Fitting a minibinder to a DA1 protein-like protein

The site on this DA1 protein-like protein posed a problem of mixed chemistry. Its largely helical surface set aromatic and aliphatic side chains beside charged and polar ones, so a binder had to cover oily groups without stranding polar groups away from water.

The target sequence was: MYSFLMNGYLWSVVFVNEHSSKLIDQTNTYRVATTDPEDLCIYLSSALCGDFLLKVLKHELAHCVIFSYNLIRDIHYYTHKDLWIEAEESVCNFIANYGDEIIFLAKDIQKNLARR

The starting minibinder, 93 residues long, was: NEFKFDEYFHGFDEIEDVENEDGEEEVKFPGGSVLSADKYDKMESMLEDIAKSPSPDKFYDFFRELFKLKPDVIQFFFRMIIAIYLFHNFPLN

Backbone model:
């Protein structure tokens, strides 16, 4: 089990069996991972590994950012409630993409600049 | 619809216009950090320009300036970026 602090919240990363109820999302769909703000946990299927695990983890960490910094208030304020789930997922992908850009900040935002 | 922060953005009630000891106008952020009003206006104008005509160079310039700032200021401007994103990708109309 791994733990980290984000804006005063202590999150845990927990691997679970691929059939665990912790991998069922709010639409009653099995996922390879879930982020649960009530538990302050990221739950990951134990079947995840390699580059795919990294991709999944970046997406779930973006959900942690949305909760920990209360960005859900902005998502809910600016979008229709029928689109709140879709909007959160879209913002998570936006955050994850900028996270990659920050990692290469001194250098690579570069792949975007090189394509000018 | 044309994007305008003063018509769309909800986060302005979290910042405060103040004056320093020399009478110069500043913007105070939720964590106590301040920016000069001129610097604040420049950052907001960079974001409005990005909203009108995005390009990699404009994003690079904005983030380079943004990451020099204090965490509470960074969070405020990040909320502005999220608002622009939602305006264009999830329009209410």
């Amino acid at each position: 089990m791994y733990s980290f602090l984000m804006n005063g919240y202590l999150w845990s990363v927990v691997f679970v069996n691929e059939h665990s109820s912790k991998l069922i999302d709010q639409t009653n769909t099995y996922r390879v991972a879930t982020t649960d703000p009530e538990d302050l946990c990221i739950y990951l299927s134990s079947a995840l590994c390699g580059d795919f695990l990294l991709k999944v983890l970046k997406h779930e960490l973006a959900h942690c950012v949305i909760f920990s910094y209360n960005l859900i208030r902005d998502i809910h304020y600016y979008t229709h409630k029928d689109l709140w789930i879709e909007a959160e997922e879209s913002v998570c992908n936006f955050i994850a993409n900028y996270g990659d850009e920050i990692i290469f900040l001194a250098k690579d935002i570069q792949k975007n600049l090189a394509r000018r | 619809n044309e994007f305008k922060f003063d018509e769309y953005f909800h986060g302005f009630d979290e910042i405060e216009d103040v004056e320093n000891e020399d009478g110069e106008e500043e913007v105070k952020f939720p964590g106590g950090s301040v920016l000069s009003a001129d610097k604040y206006d420049k950052m907001e104008s960079m974001l409005e320009d990005i909203a009108k005509s995005p390009s990699p160079d404009k994003f690079y310039d904005f983030f380079r300036e943004l990451f020099k700032l204090k965490p509470d200021v960074i969070q405020f401007f990040f909320r502005m970026i999220i608002a622009i994103y939602l305006f264009h990708n999830f329009p209410l109309n």

All structures and changes in binding described here were computed, and none was measured in the laboratory. In each round, a script made replacements in the parent, the best design up to that point.

Round 1 combined Q75R and F78Y in the binder's third helix, where Gln75 had rested on target Tyr69, and Phe78 on target Leu71 and Ile95. Once both were introduced, predicted binding became far weaker. The variant had no reliable pose, leaving the two effects unresolved.

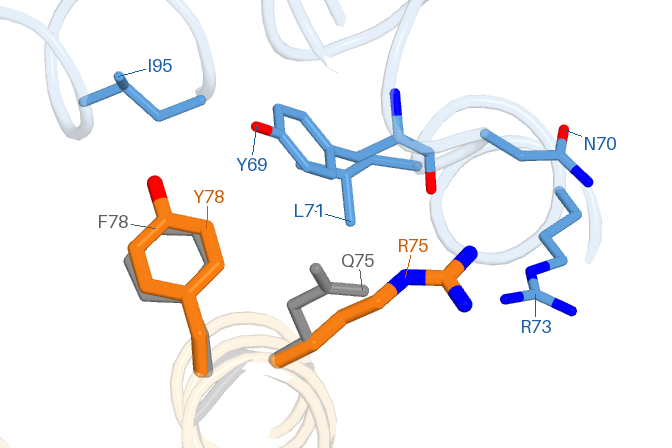
Q75R and F78Y are overlaid on the parent's pose near target Tyr69, Leu71 and Ile95, with old side chains gray, new ones orange and target residues blue. Dashes in these pictures mark polar contacts in a single prediction; only those that persist from model to model count as bonds in the text.

Round 2 made D57E and F63D in the binder's second helix. Asp57 had lacked a steady partner, while Phe63 had lain against target Tyr98. The pair greatly decreased computed affinity, and no dependable complex emerged. Putting a charge where a ring had packed was a plausible cause.

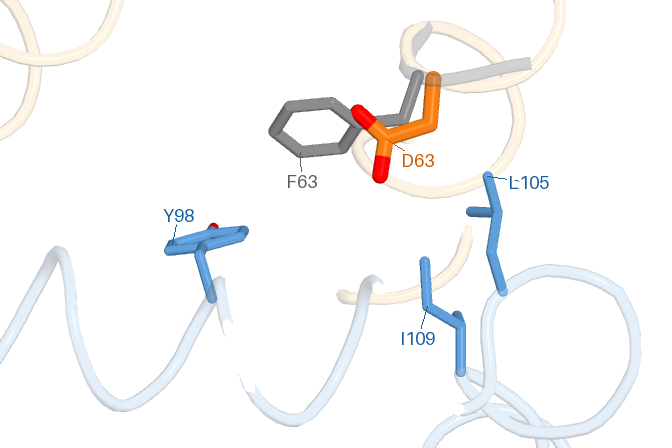
F63D is overlaid on the parent's pose near target Tyr98, Leu105 and Ile109.

Round 3 placed P56D and D57S at binder positions with no steady target contact. The parent was predicted to remain much the better binder. The variant could not be placed with confidence, and the contacts did not explain why.

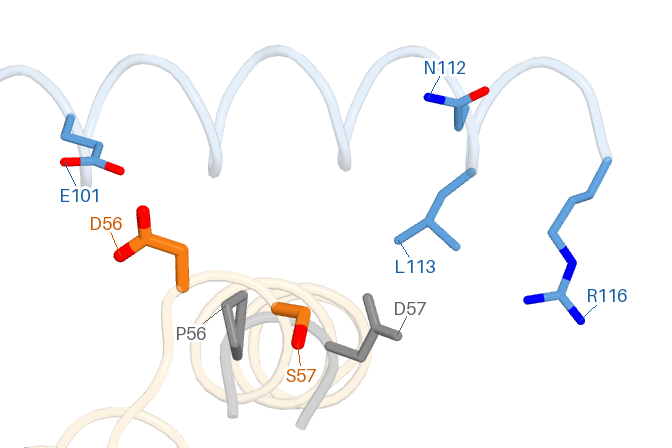
P56D and D57S are shown with target Glu101, Asn112, Leu113 and Arg116.

Round 4 tested F78Y alone, adding a hydroxyl to the ring that had met target Leu71 and Ile95. In the computational screen, it was predicted to weaken binding greatly, leaving no credible pose. The hydroxyl probably suited its oily surroundings poorly, and this replacement could have accounted for round 1 by itself.

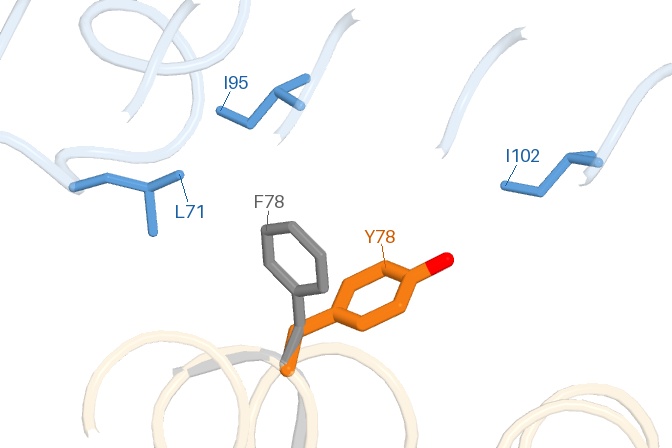
F78Y is overlaid on the parent's pose near target Leu71, Ile95 and Ile102.

Round 5 paired E14R with F90E in the binder's loops. Glu14 had formed a salt bridge with target Arg73, and Phe90 had nestled among target Thr79, Leu83, Glu86, Ala87 and Ser90. With both introduced, the design became a far weaker predicted binder, with no settled pose. Either new side chain might have been repelled by a like charge on the target.

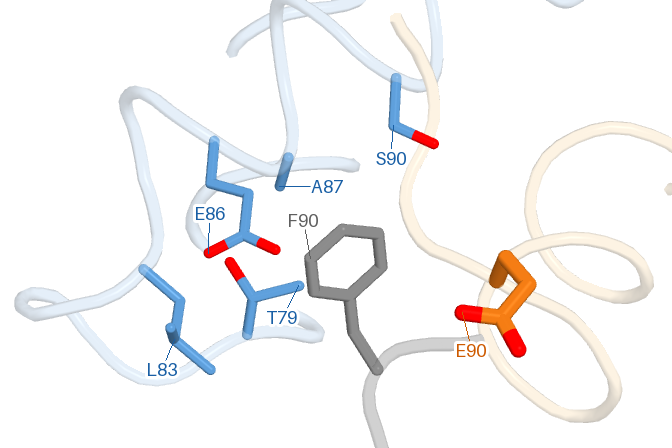
F90E is overlaid on the parent's pose near target Leu83, Glu86 and Ala87.

Round 6 made F59V and Q75L, where binder Phe59 and Gln75 had touched target Tyr98 and Tyr69, respectively. The changes sharply decreased modelled affinity and left the pose uncertain. Losing either the broad ring or the polar amide could have been responsible.

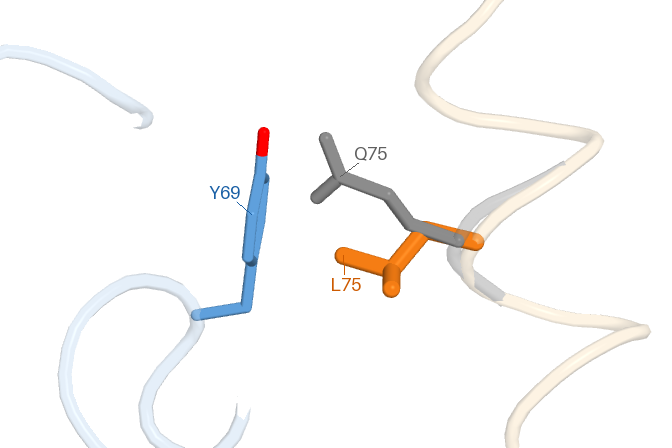
Q75L is overlaid on the parent's pose beside target Tyr69.

Round 7 combined Y8H and F90G. Binder Tyr8 had leaned on target Tyr78, and binder Phe90 on the patch around target Ala87. Against this variant, the parent was expected to bind far better. No trustworthy pose was found, perhaps because glycine left that patch uncovered, although neither replacement was isolated.

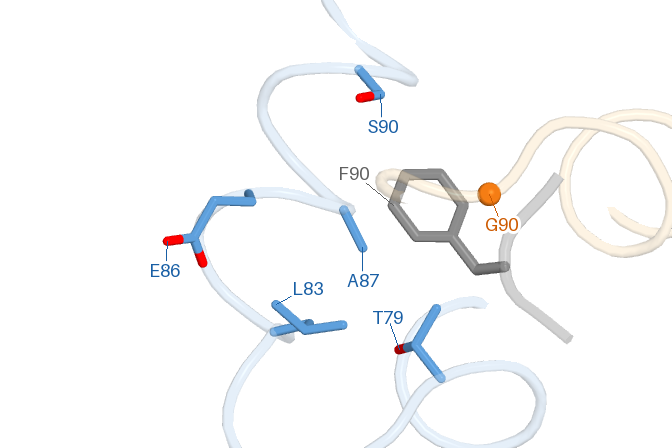
F90G is shown with target Thr79, Leu83, Glu86, Ala87 and Ser90.

Round 8 joined E14D, which shortened the binder's partner for target Arg73, with L86Y, where leucine had fitted against target Ile75, Tyr78 and Val91. The pair was predicted to weaken binding greatly and gave no reliable complex. Tyrosine may have been too bulky, or aspartate too short for the salt bridge.

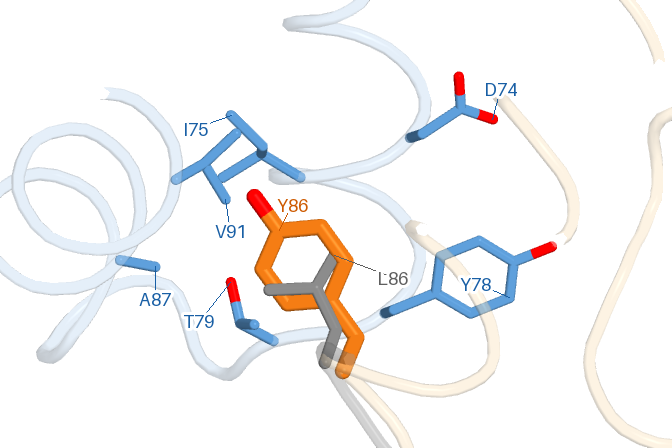
L86Y is overlaid on the parent's pose near target Ile75, Tyr78 and Val91.

Round 9 made L86F and F90P, altering the binder's contacts around target Val91 and Ala87. Once they were introduced, computed binding became far weaker, with no convincing pose. Crowding at binder position 86 and loss of the ring at 90 were both possible causes.

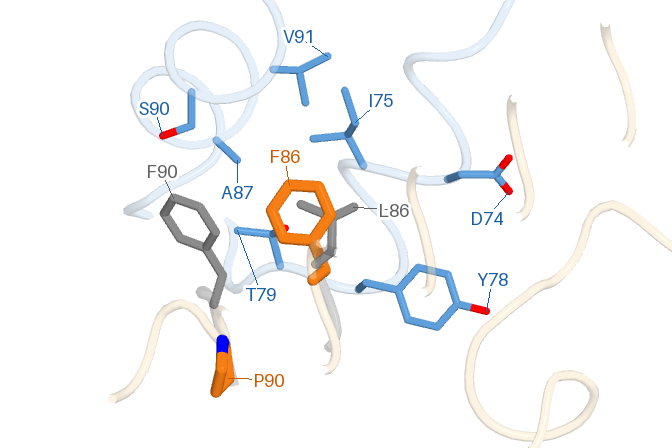
L86F and F90P are shown with target Ile75, Tyr78, Ala87 and Val91.

Round 10 combined Y8D and Q75R, where binder Tyr8 had touched target Tyr78 and binder Gln75 had touched target Tyr69. Together they greatly increased predicted affinity, and the variant became the parent. Binder Asp8 had no steady contact, while Arg75 lay against target Tyr69 and hydrogen bonded to its backbone, despite the nearby positive charge of target Arg73.

The pose also shifted. Binder Asp6 gained packing and a hydrogen bond with target Tyr77, and binder Phe9 reached target Arg73. Binder Glu14 lost its salt bridge, and binder His10 lost its contact with target Tyr77 and its backbone hydrogen bond with target Tyr78. The gain may have come from the arginine's bond, the rearranged loop contacts or both.

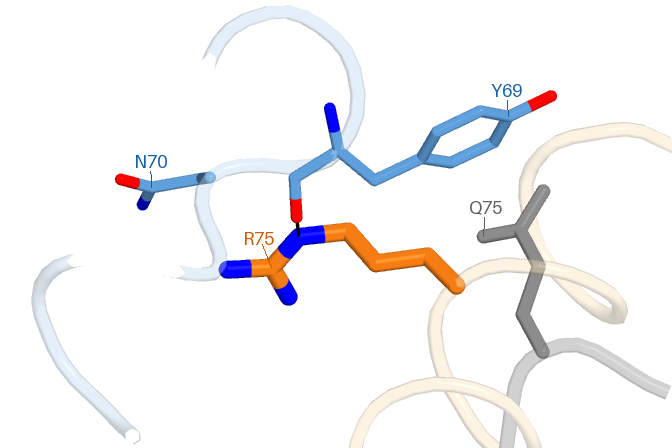
Q75R is shown with target Tyr69 and Asn70.

Round 11 tested F9M, where the binder's ring had spanned target Arg73, Asp74, Tyr77 and Tyr78. The parent was predicted to be the better binder by a wide margin. Methionine kept the other contacts but missed target Tyr78, suggesting that a flat ring covered this surface better than a flexible chain.

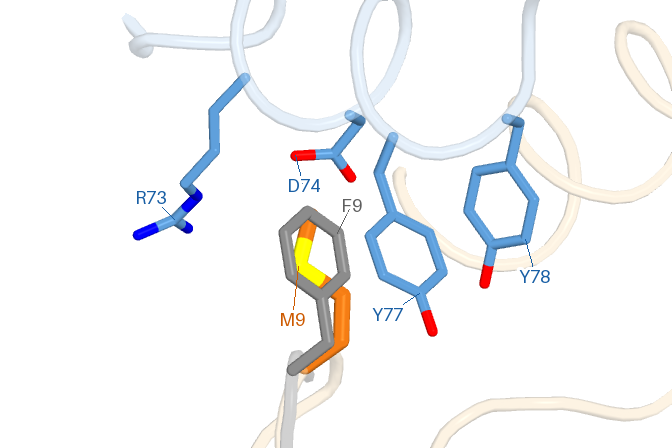
F9M is shown with target Arg73, Asp74, Tyr77 and Tyr78.

Round 12 applied F78Y to the new parent, whose Phe78 touched target Val65, Tyr69, Leu71 and Ile95. The screen again predicted far weaker binding, without a dependable pose. The shifted interface apparently offered the hydroxyl no better home.

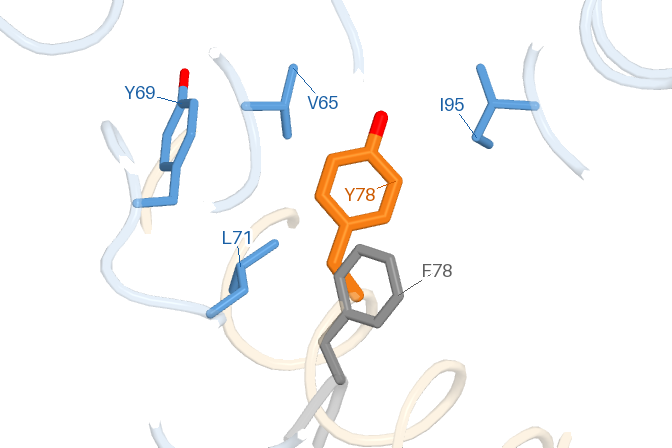
F78Y is shown with target Val65, Tyr69, Leu71 and Ile95.

Round 13 paired F9Y with H10L. Binder Phe9 had covered target Arg73, Asp74, Tyr77 and Tyr78, and binder His10 had touched and hydrogen bonded to the last of these. Once both were introduced, the design became a tighter predicted binder and the next parent. Its Tyr9 left target Arg73, kept the other contacts and hydrogen bonded to target Asp74, while its Leu10 only grazed target Tyr78. Binder Arg79 was no longer close to target Arg73, and binder Ile82 lost contact with target Val91 and Phe94. The new bond and reduced repulsion may have outweighed the losses, though neither replacement was tested alone.

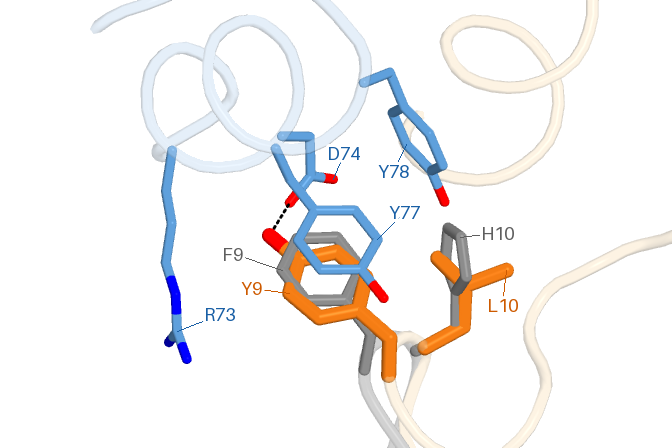
F9Y and H10L are shown with target Arg73, Asp74, Tyr77 and Tyr78.

Round 14 made R79N and L86G. Binder Arg79 had formed a salt bridge with target Asp74, and binder Leu86 had sat among target Ile75, Tyr78, Thr79 and Val91. The changes greatly decreased computed affinity, and no clear pose remained. The cause could have been the lost charge, the lost packing or glycine's tendency to loosen a helix.

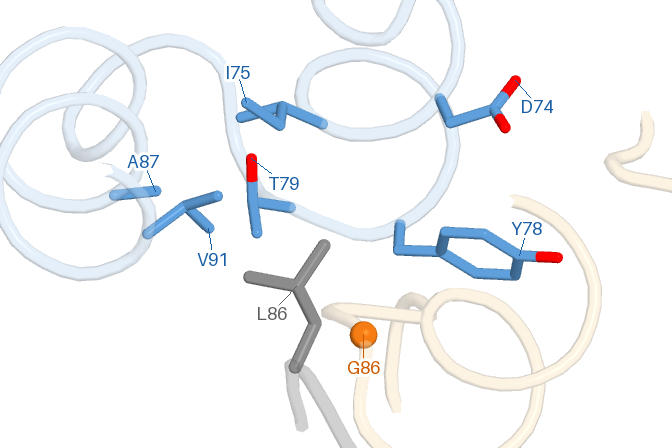
L86G is overlaid on the parent's pose near target Ile75, Tyr78, Thr79 and Val91.

Round 15 tested Y9V, where tyrosine had bonded to target Asp74 and rested on target Tyr77 and Tyr78. The parent was expected to remain far the better binder. The variant could not be reliably positioned, probably because valine offered neither the ring's reach nor its hydroxyl.

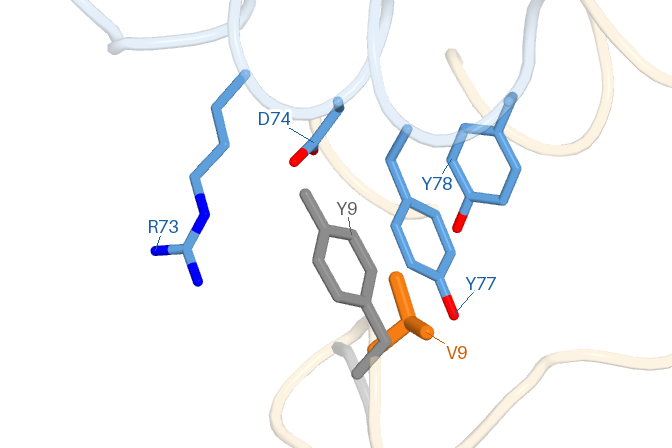
Y9V is overlaid on the parent's pose near target Asp74, Tyr77 and Tyr78.

Round 16 made I74K, where the binder's isoleucine had touched target Tyr69. It was predicted to strengthen binding and was carried forward. Lysine kept the contact and added a hydrogen bond to the same tyrosine. Its carbon chain presumably preserved the packing while its amine satisfied a polar group.

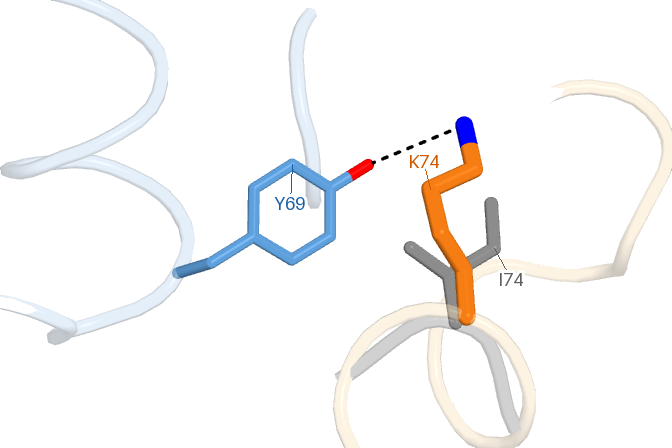
I74K is shown with target Tyr69.

Round 17 combined F78M and F90Y. Binder Phe78 had touched target Val65, Leu71 and Ile95, and binder Phe90 had occupied the patch containing target Leu83 and Glu86. With both introduced, predicted binding was about the same, and the parent was kept. Binder Met78 exchanged target Ile95 for Tyr69, while binder Tyr90 lost target Leu83 but hydrogen bonded to target Glu86. Binder Ile82 gained contacts with target Phe94 and Ile95. Both replacements may have been tolerated, or their effects may have cancelled.

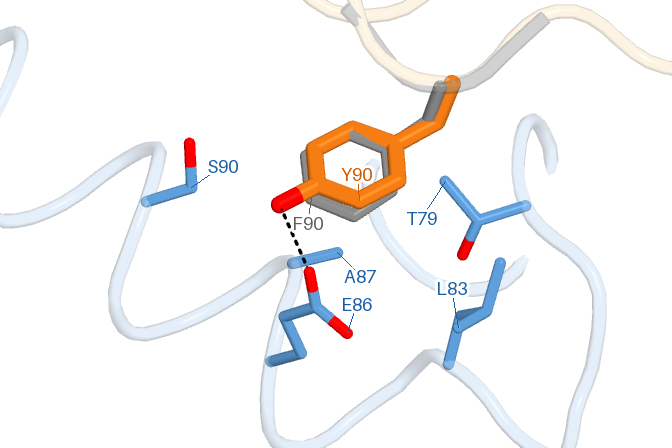
F90Y is shown with target Thr79, Leu83, Glu86, Ala87 and Ser90.

Round 18 tested L92K, where the binder's leucine had lain against target Tyr78, Thr79 and His80. The change left modelled affinity essentially unaltered and was not retained. Binder Lys92 made a backbone hydrogen bond with target His80, binder Asn93 also bonded to that histidine, and binder Pro91 met target Leu83. These contacts perhaps offset the lost packing, even with binder Arg79 again near target Arg73.

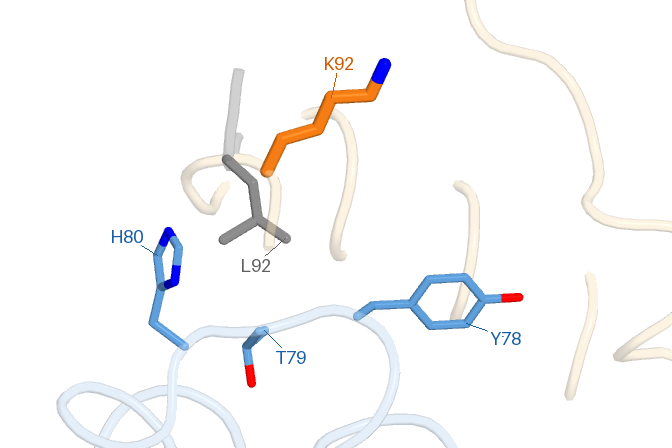
L92K is shown with target Tyr78, Thr79 and His80.

The best design came from round 16, carried Y8D, F9Y, H10L, I74K and Q75R, and was predicted to bind far better than the start. Its sequence was: NEFKFDEDYLGFDEIEDVENEDGEEEVKFPGGSVLSADKYDKMESMLEDIAKSPSPDKFYDFFRELFKLKPDVKRFFFRMIIAIYLFHNFPLN

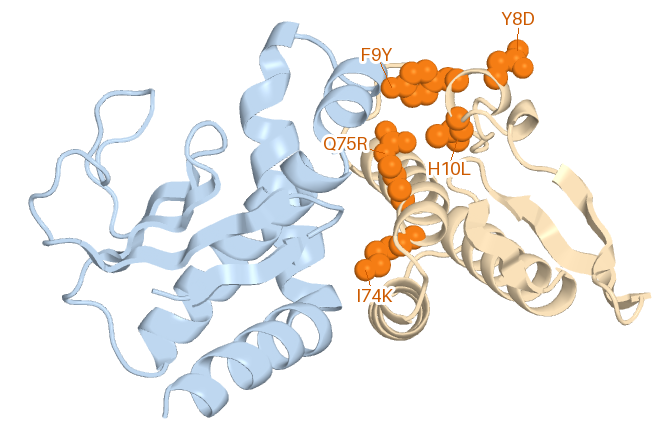
The final complex is shown with the target pale blue, the binder pale orange and side chains that differ from the start as orange spheres.

The predictions favored a binder with a hydrophobic center. Its Phe59, Tyr60, Phe63 and Phe67 covered the target helix around Tyr98, and its Ile81 and Tyr85 met target Phe94, with the tyrosine also bonding to target Ser90. The binder fared best with a nonpolar side chain at 78, leucine at 86 and an aromatic ring at 90. Around that center, the favored side chains both packed and made polar bonds: binder Tyr9 and Arg79 with target Asp74, and binder Lys74 and Arg75 with target Tyr69.

The clearest things to avoid in the binder were tyrosine at 78 and methionine or valine at 9. Removing the rings at 59, 63 or 90, resizing Leu86, or replacing Pro56 or Arg79 also accompanied large predicted losses, although that evidence came only from paired replacements.